# Substitutions in a minibinder against a DUF3253 domain-containing protein

The surface that the starting minibinder covers on its target, a DUF3253 domain-containing protein, is a hydrophobic patch formed by several helices and bordered by charged side chains and loops. The 94-residue binder meets it mainly through helices 4 and 5 and the loop between them.

Target sequence: MALHRFEKGELGHWLRIVADNCEPGAAQTEVPAHVAQALETLRCIQAGADGRWLITDKGKLALRMEEPGAIHLR

Starting binder sequence: SSKEKREFLAKLSEEDLEEIARTIIEMMKNGEEDVEKIKRAVIRRFSRFSEKDKRILDRALENLIEWLYYSGGGELYSEEEIMRMFRNAVEGLQ

In silico complex, binder last:
Amino acid sequence: MALHRFEKGELGHWLRIVADNCEPGAAQTEVPAHVAQALETLRCIQAGADGRWLITDKGKLALRMEEPGAIHLR
Amino acid sequence: SSKEKREFLAKLSEEDLEEIARTIIEMMKNGEEDVEKIKRAVIRRFSRFSEKDKRILDRALENLIEWLYYSGGGELYSEEEIMRMFRNAVEGLQ
Repeated sequence: MALHRFEKGELGHWLRIVADNCEPGAAQTEVPAHVAQALETLRCIQAGADGRWLITDKGKLALRMEEPGAIHLR
Repeated sequence: SSKEKREFLAKLSEEDLEEIARTIIEMMKNGEEDVEKIKRAVIRRFSRFSEKDKRILDRALENLIEWLYYSGGGELYSEEEIMRMFRNAVEGLQ
């Protein structure tokens, strides 16, 4: 049994991209299949009706966990 | 609620947070892969907490430990980073 291990911050990077893809009018960035599989297994993303990845509440919590600190950018 | 989460976090000293992070790091370094075993090892150290507070701890730990496993294990994150991630996990609960 060998788990695919991601580099530090790698899952968080792609999860942020999924979140950005969910914004209205956003340009769509494709997520690599192996990353999407891991995020879906964690239930951080789910497939939408149109086949696009949608961030879940659990995914938003994961993004919160990855935040380095209180940086307020607008 | 945000007030409930802040009150919970206020009950944890920096030493408590360090102990949470060290327990997770130590168990992951020793090859423990069972999220429930790691959660229980941490929660056992907080028997003084009410059942409500233990549920918050349980939920935050589950999310944190699962995320750490997929993100390369606790070995890639420092004790301080894990302490921060735990606080953020509590604050991010619904």

All structures and binding effects here are computed, and none is measured. Each variant is built on and compared with the template, the best design up to that point. Substitutions are always in the binder.

## 1. E91->S

Upon E91->S, the complex is predicted to form about as readily. In helix 5, E91 makes a salt bridge with target R64, whereas the short, neutral serine only grazes it. The ion pair appears dispensable, and the template is unchanged.

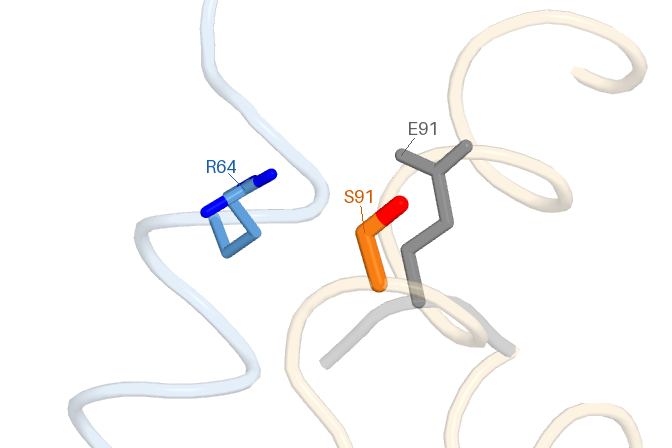
E91->S beside target R64, with the old side chain in gray, the new one in orange and target residues in blue. These views use one predicted model apiece and draw its polar contacts as dashes; the text follows the consensus of the predictions, so the two can differ.

## 2. L76->N

Against the target, L76->N makes for a better predicted binder. This loop position keeps its backbone hydrogen bond to target K8 but loses leucine's packing against that lysine, while binder G72 gains a backbone hydrogen bond with target F6. The polar asparagine may favor a loop shape that pairs better with the target backbone. This variant becomes the template.

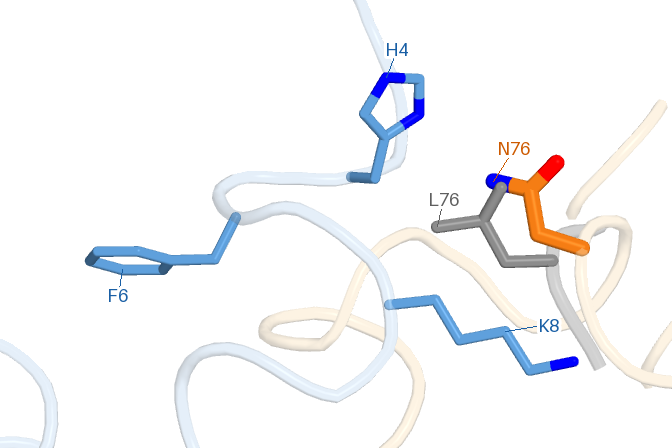
L76->N with target H4, F6 and K8.

## 3. Y70->A

Y70->A leaves predicted binding essentially no different. Alanine at this helix 4 position retains both the backbone hydrogen bond with target F6 and the contact with target L42, so the aromatic ring seems to add little. The template keeps tyrosine.

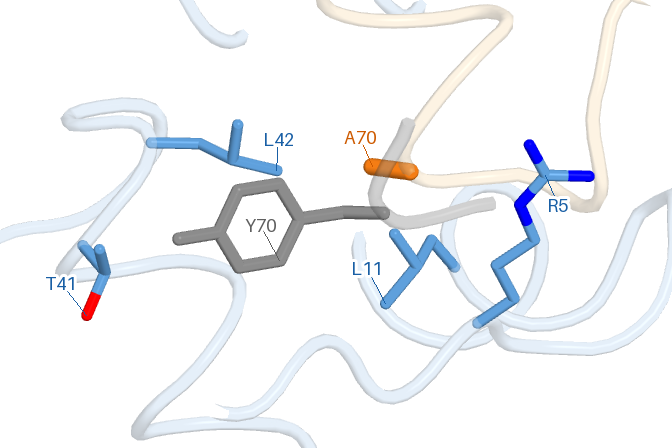
Y70->A with target R5, L11, T41 and L42.

## 4. R87->V + E91->R

Upon R87->V + E91->R, the modelled complex forms more readily. In helix 5, R87 has no lasting target contact, while valine lightly brushes I71, H72 and L73 in the target's C-terminal tail. R91 trades the salt bridge with target R64 for a hydrogen bond to the backbone of target H72. Binder L9, L12 and L17 now close around target L73.

The gain plausibly comes from holding the tail and sheltering its leucine, although neither substitution is tested alone. Both are carried into the new template.

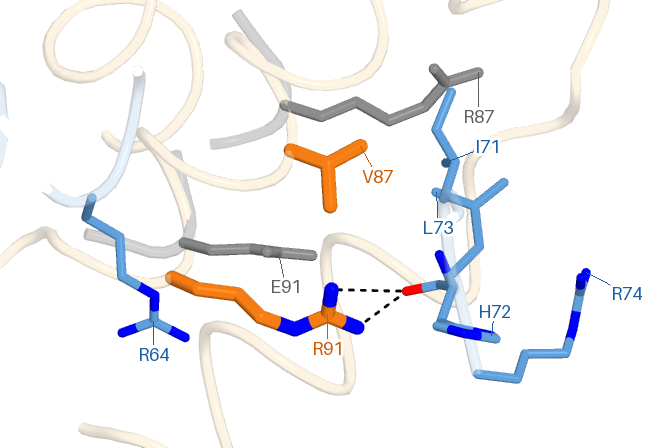
R87->V + E91->R with target R64, I71, H72, L73 and R74.

## 5. N63->A + Y70->A

Against the target, N63->A + Y70->A makes for an essentially unchanged binder in the prediction. In helix 4, A63 rests against target L61 as asparagine does. A70 still reaches target L42 but loses the current template's contacts with target L3 and A38 and its backbone bond with F6. These losses seem tolerable, and the template stands.

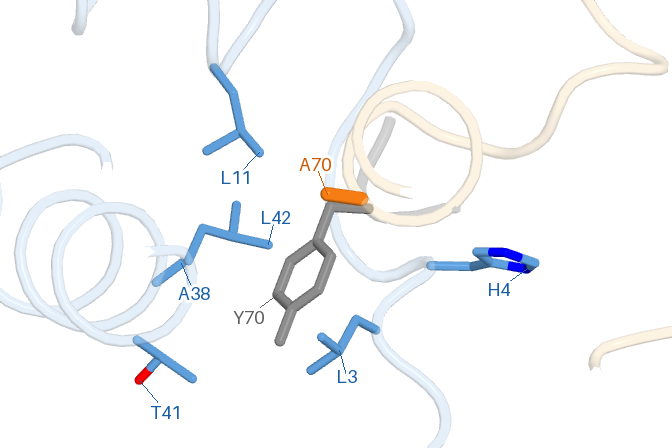
Y70->A with target L3, A38, T41 and L42.

## 6. Y70->M

Y70->M makes computed binding no different overall. The flexible methionine keeps the backbone bond with target F6 and the packing with target L3 and L42, and exchanges A38 for contacts with F6 and L11. This wider hydrophobic reach brings no evident benefit and is not adopted.

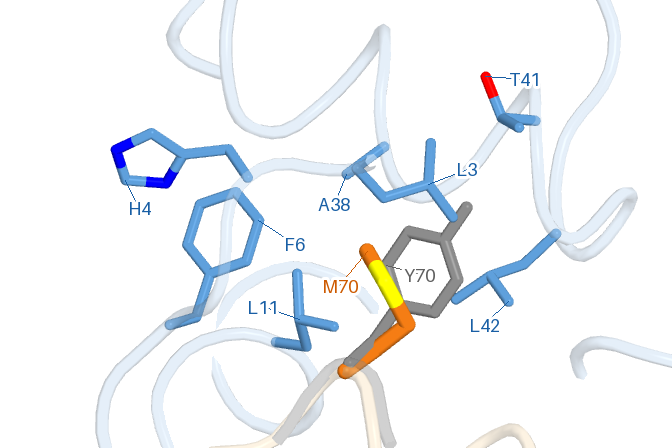
Y70->M with target L3, F6, L11, A38 and L42.

## 7. L12->F + E66->V

Upon L12->F + E66->V, the complex is predicted to form less readily. Binder L12, in a loop, sits against target L73, but phenylalanine only skims it, and binder L9 loses its contact there too. In helix 4, valine gives up the glutamate's salt bridge with target K58 and just brushes target L42. Binder N63 gains a hydrogen bond to that lysine.

A looser hold on the tail, the missing charge pair, or both could explain the decline. The pair is discarded.

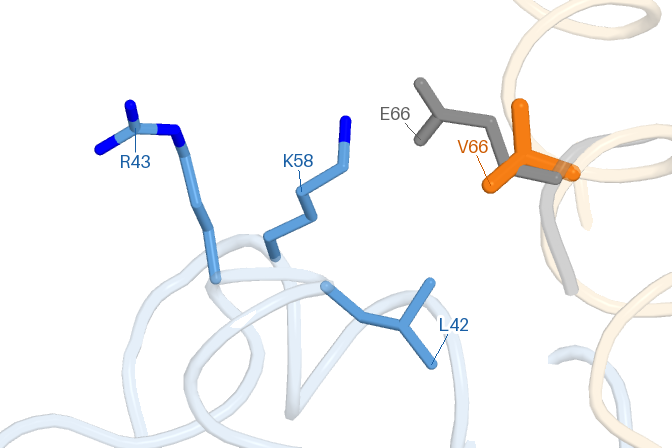
E66->V with target L42, R43 and K58.

## 8. S2->E + K3->R

Against the target, S2->E + K3->R makes for a comparable predicted binder. Both positions lie at the start of helix 1 and make no persistent target contact before or after, which fits the neutral result. Neither substitution is kept.

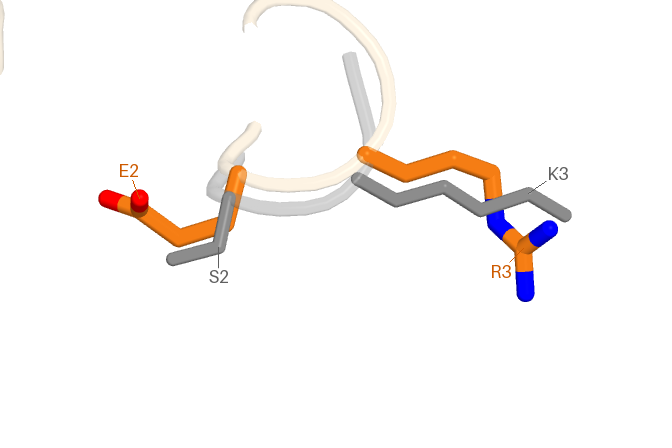
S2->E + K3->R, with no target residue near enough to be drawn.

## 9. E81->D

E81->D leaves predicted binding much as it is. The shorter aspartate in helix 5 preserves the salt bridge with target K8, and binder Y77 gains contact with target E66. Either acid apparently reaches the flexible lysine. The template retains glutamate.

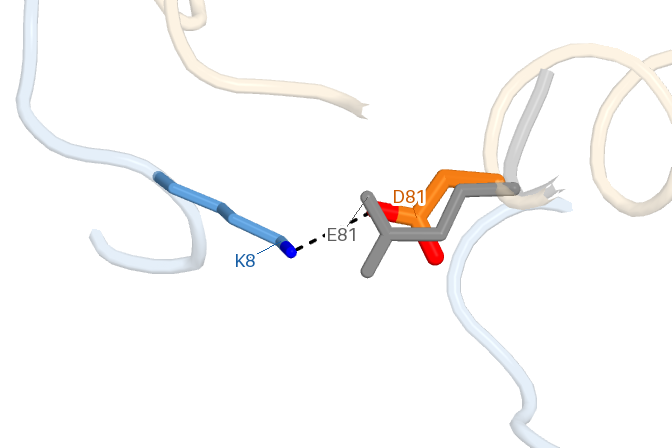
E81->D with target K8.

## 10. L9->M + G92->V

Upon L9->M + G92->V, the modelled complex forms far less readily. Methionine in helix 1 still contacts target L73, but binder L12 no longer does. In helix 5, valine presses against target L61 and R64, which glycine only approaches. Binder N63 loses target L61, and binder W67 loses target C44.

The branched valine may wedge helix 5 against the target and disturb neighboring contacts, while methionine may reshape the site for L73. Their effects cannot be separated, and both are dropped.

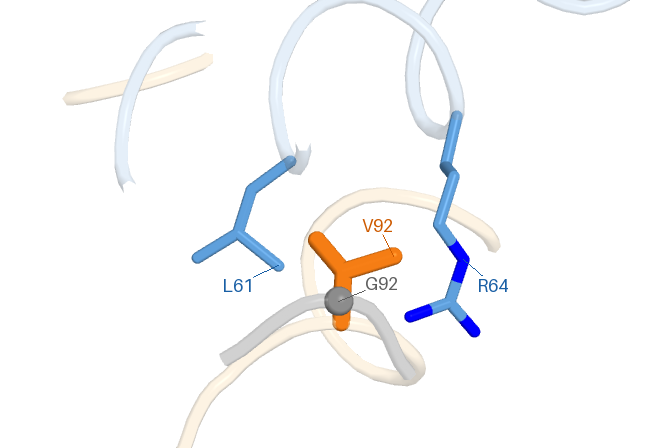
G92->V with target L61 and R64.

## 11. L9->Y

Against the target, L9->Y makes for a worse predicted binder. Tyrosine still lies against target L73, but binder N88 loses its hydrogen bond to the backbone of target E67. The larger ring may displace the tail slightly, though the contacts explain the decline only in part. Leucine stays.

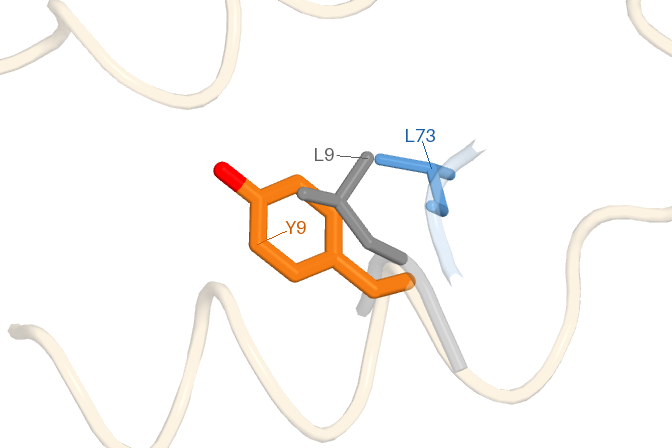
L9->Y with target L73.

## 12. K3->R + Y70->A

K3->R + Y70->A makes no appreciable difference to computed binding. Position 3 remains clear of the target. A70 again keeps target L42 while giving up L3, A38 and the backbone bond with F6, supporting a minor role for the ring. The template is retained.

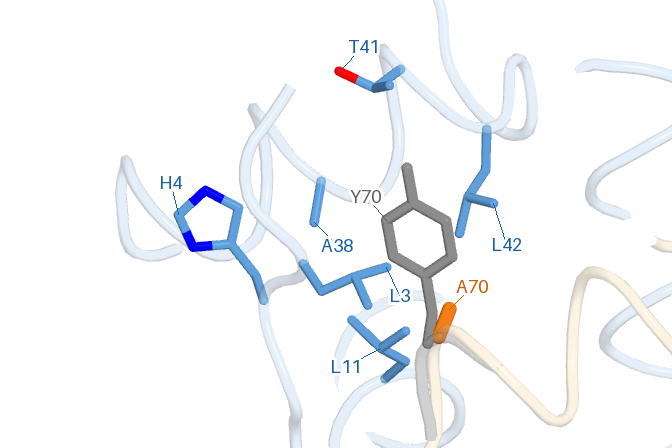
Y70->A with target L3, A38, T41 and L42.

## 13. N63->A

Upon N63->A, the complex is expected to form about as readily. Asparagine lies against target L61, whereas alanine here contacts target M65. A methyl group seems to serve as well as the amide beside these nonpolar residues, but the substitution is not carried forward.

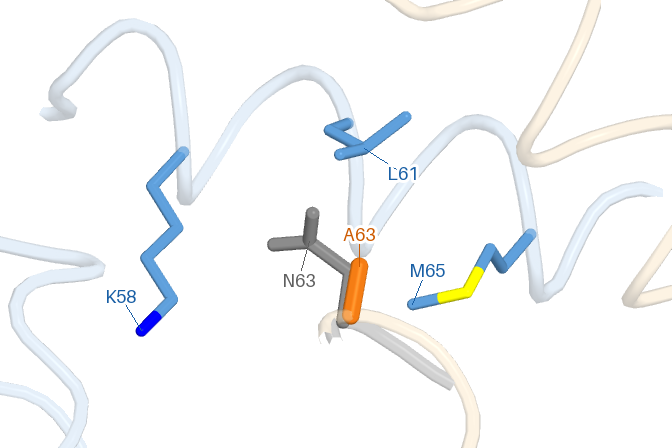
N63->A with target K58, L61 and M65.

## 14. E75->R

Against the target, E75->R makes for a binder of similar predicted strength. This loop glutamate only grazes target R5, and arginine makes no lasting contact, while binder N76 gains packing with target K8. The charge reversal is probably tolerated because the side chain can face solvent. The template keeps E75.

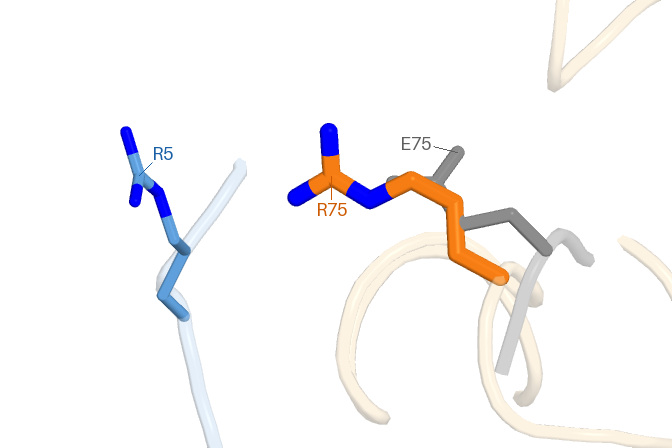
E75->R with target R5.

## 15. E19->A + N63->A

E19->A + N63->A leaves modelled binding about the same. Position 19, in helix 2, does not engage the target as either residue. A63 has only glancing contact with target L61 and M65, suggesting that close packing here is optional. Neither substitution is adopted.

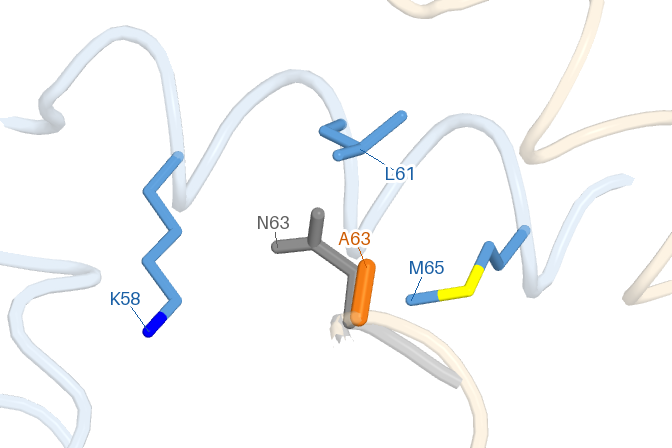
N63->A with target K58, L61 and M65.

## 16. W67->F + R91->K

Upon W67->F + R91->K, the complex is predicted to form less readily. W67, in helix 4, fills a pocket lined by target L11, G12, L15, L39, L42, C44, A62, M65 and E66, and donates a hydrogen bond to that glutamate. The smaller phenylalanine reaches only L11, A62, M65 and E66 and has no ring NH to donate.

K91 preserves the bond to the backbone of target H72, so the underfilled pocket is the likelier cause, although it is not isolated. The template is unchanged.

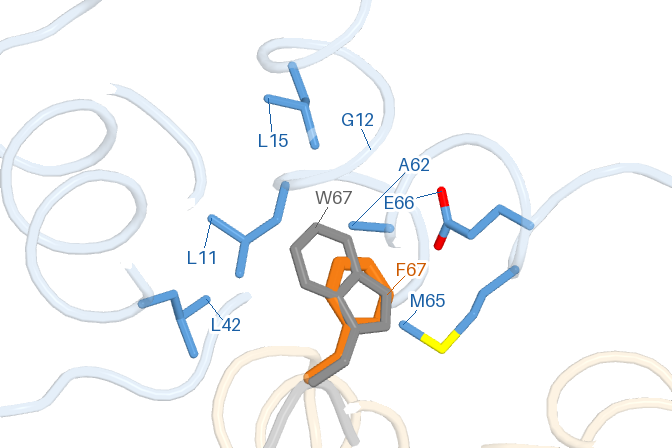
W67->F with target L11, G12, L15, L42, A62, M65 and E66.

## 17. R45->K + N63->A

Against the target, R45->K + N63->A makes for an equivalent predicted binder. Position 45, in helix 3, stays positive and out of the interface, and A63 again only skims target L61 and M65. Binder V87 gains packing with target I71 and binder Y70 loses target A38, with no evident net effect. The template stands.

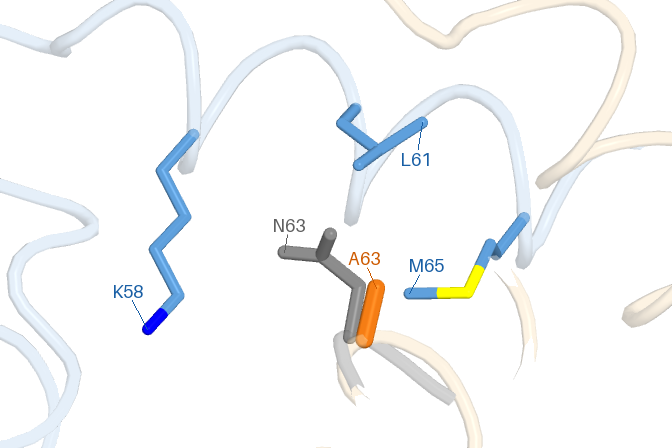
N63->A with target K58, L61 and M65.

## 18. A10->G

A10->G makes predicted binding no different to speak of. In helix 1, A10 forms a backbone hydrogen bond to target R74, while glycine loses it and merely brushes target L73. A bond to the target's last residue may be too mobile to matter much. The template keeps alanine.

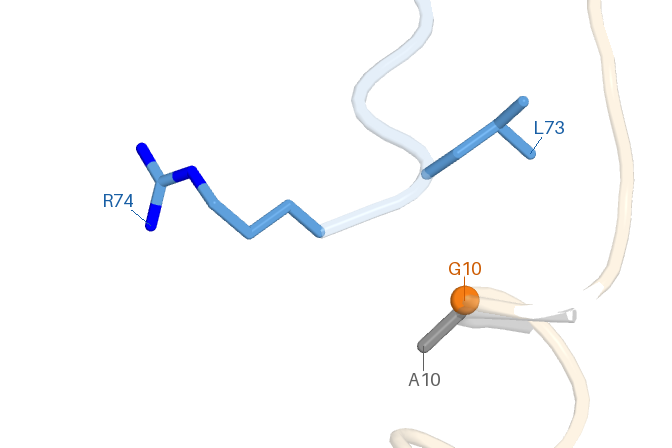
A10->G with target L73 and R74.

## The final design

The best design is variant 4, which carries L76->N + R87->V + E91->R. It is predicted to bind far better than the starting design, and its interface is modelled with confidence.

Final binder sequence: SSKEKREFLAKLSEEDLEEIARTIIEMMKNGEEDVEKIKRAVIRRFSRFSEKDKRILDRALENLIEWLYYSGGGENYSEEEIMRMFVNAVRGLQ

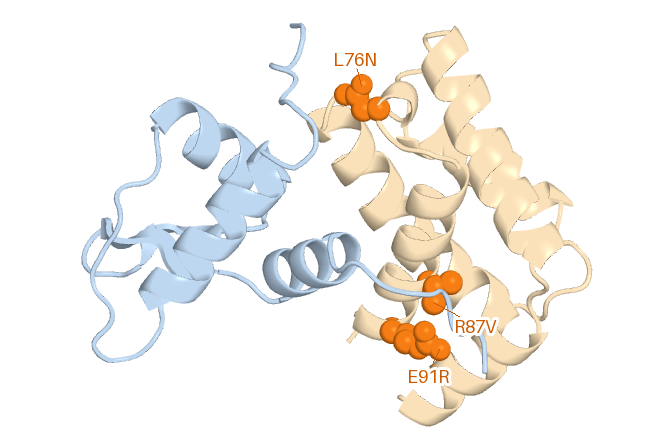
The final complex, with the target in pale blue, the binder in pale orange and side chains that differ from the start as orange spheres.

## What the predictions favor

The predictions favor a large aromatic anchor, binder W67, that fills the target's hydrophobic pocket and hydrogen bonds to target E66. Beside it, binder L64, M85 and A89 give target M65 a nonpolar cover. In the binder loop, asparagine is preferred to leucine at position 76, where backbone bonds hold the target's N-terminal segment.

They also favor capturing the target's C-terminal tail. Binder leucines 9, 12 and 17 surround target L73, with a small hydrophobic residue at 87 and a long basic one at 91 to reach the backbone of target H72. Acids at binder positions 66 and 81 complement target K58 and K8, though neither salt bridge is shown to be essential.

Binder positions 63 and 70 accept alanine, and the substitutions tried at 2, 3, 10, 19, 45 and 75 matter little. Tyrosine at position 9 is disfavored. On the evidence of paired substitutions only, it also seems prudent to avoid shrinking W67, replacing L9 or L12 with other hydrophobic residues, removing the acid at 66, or adding bulk at G92.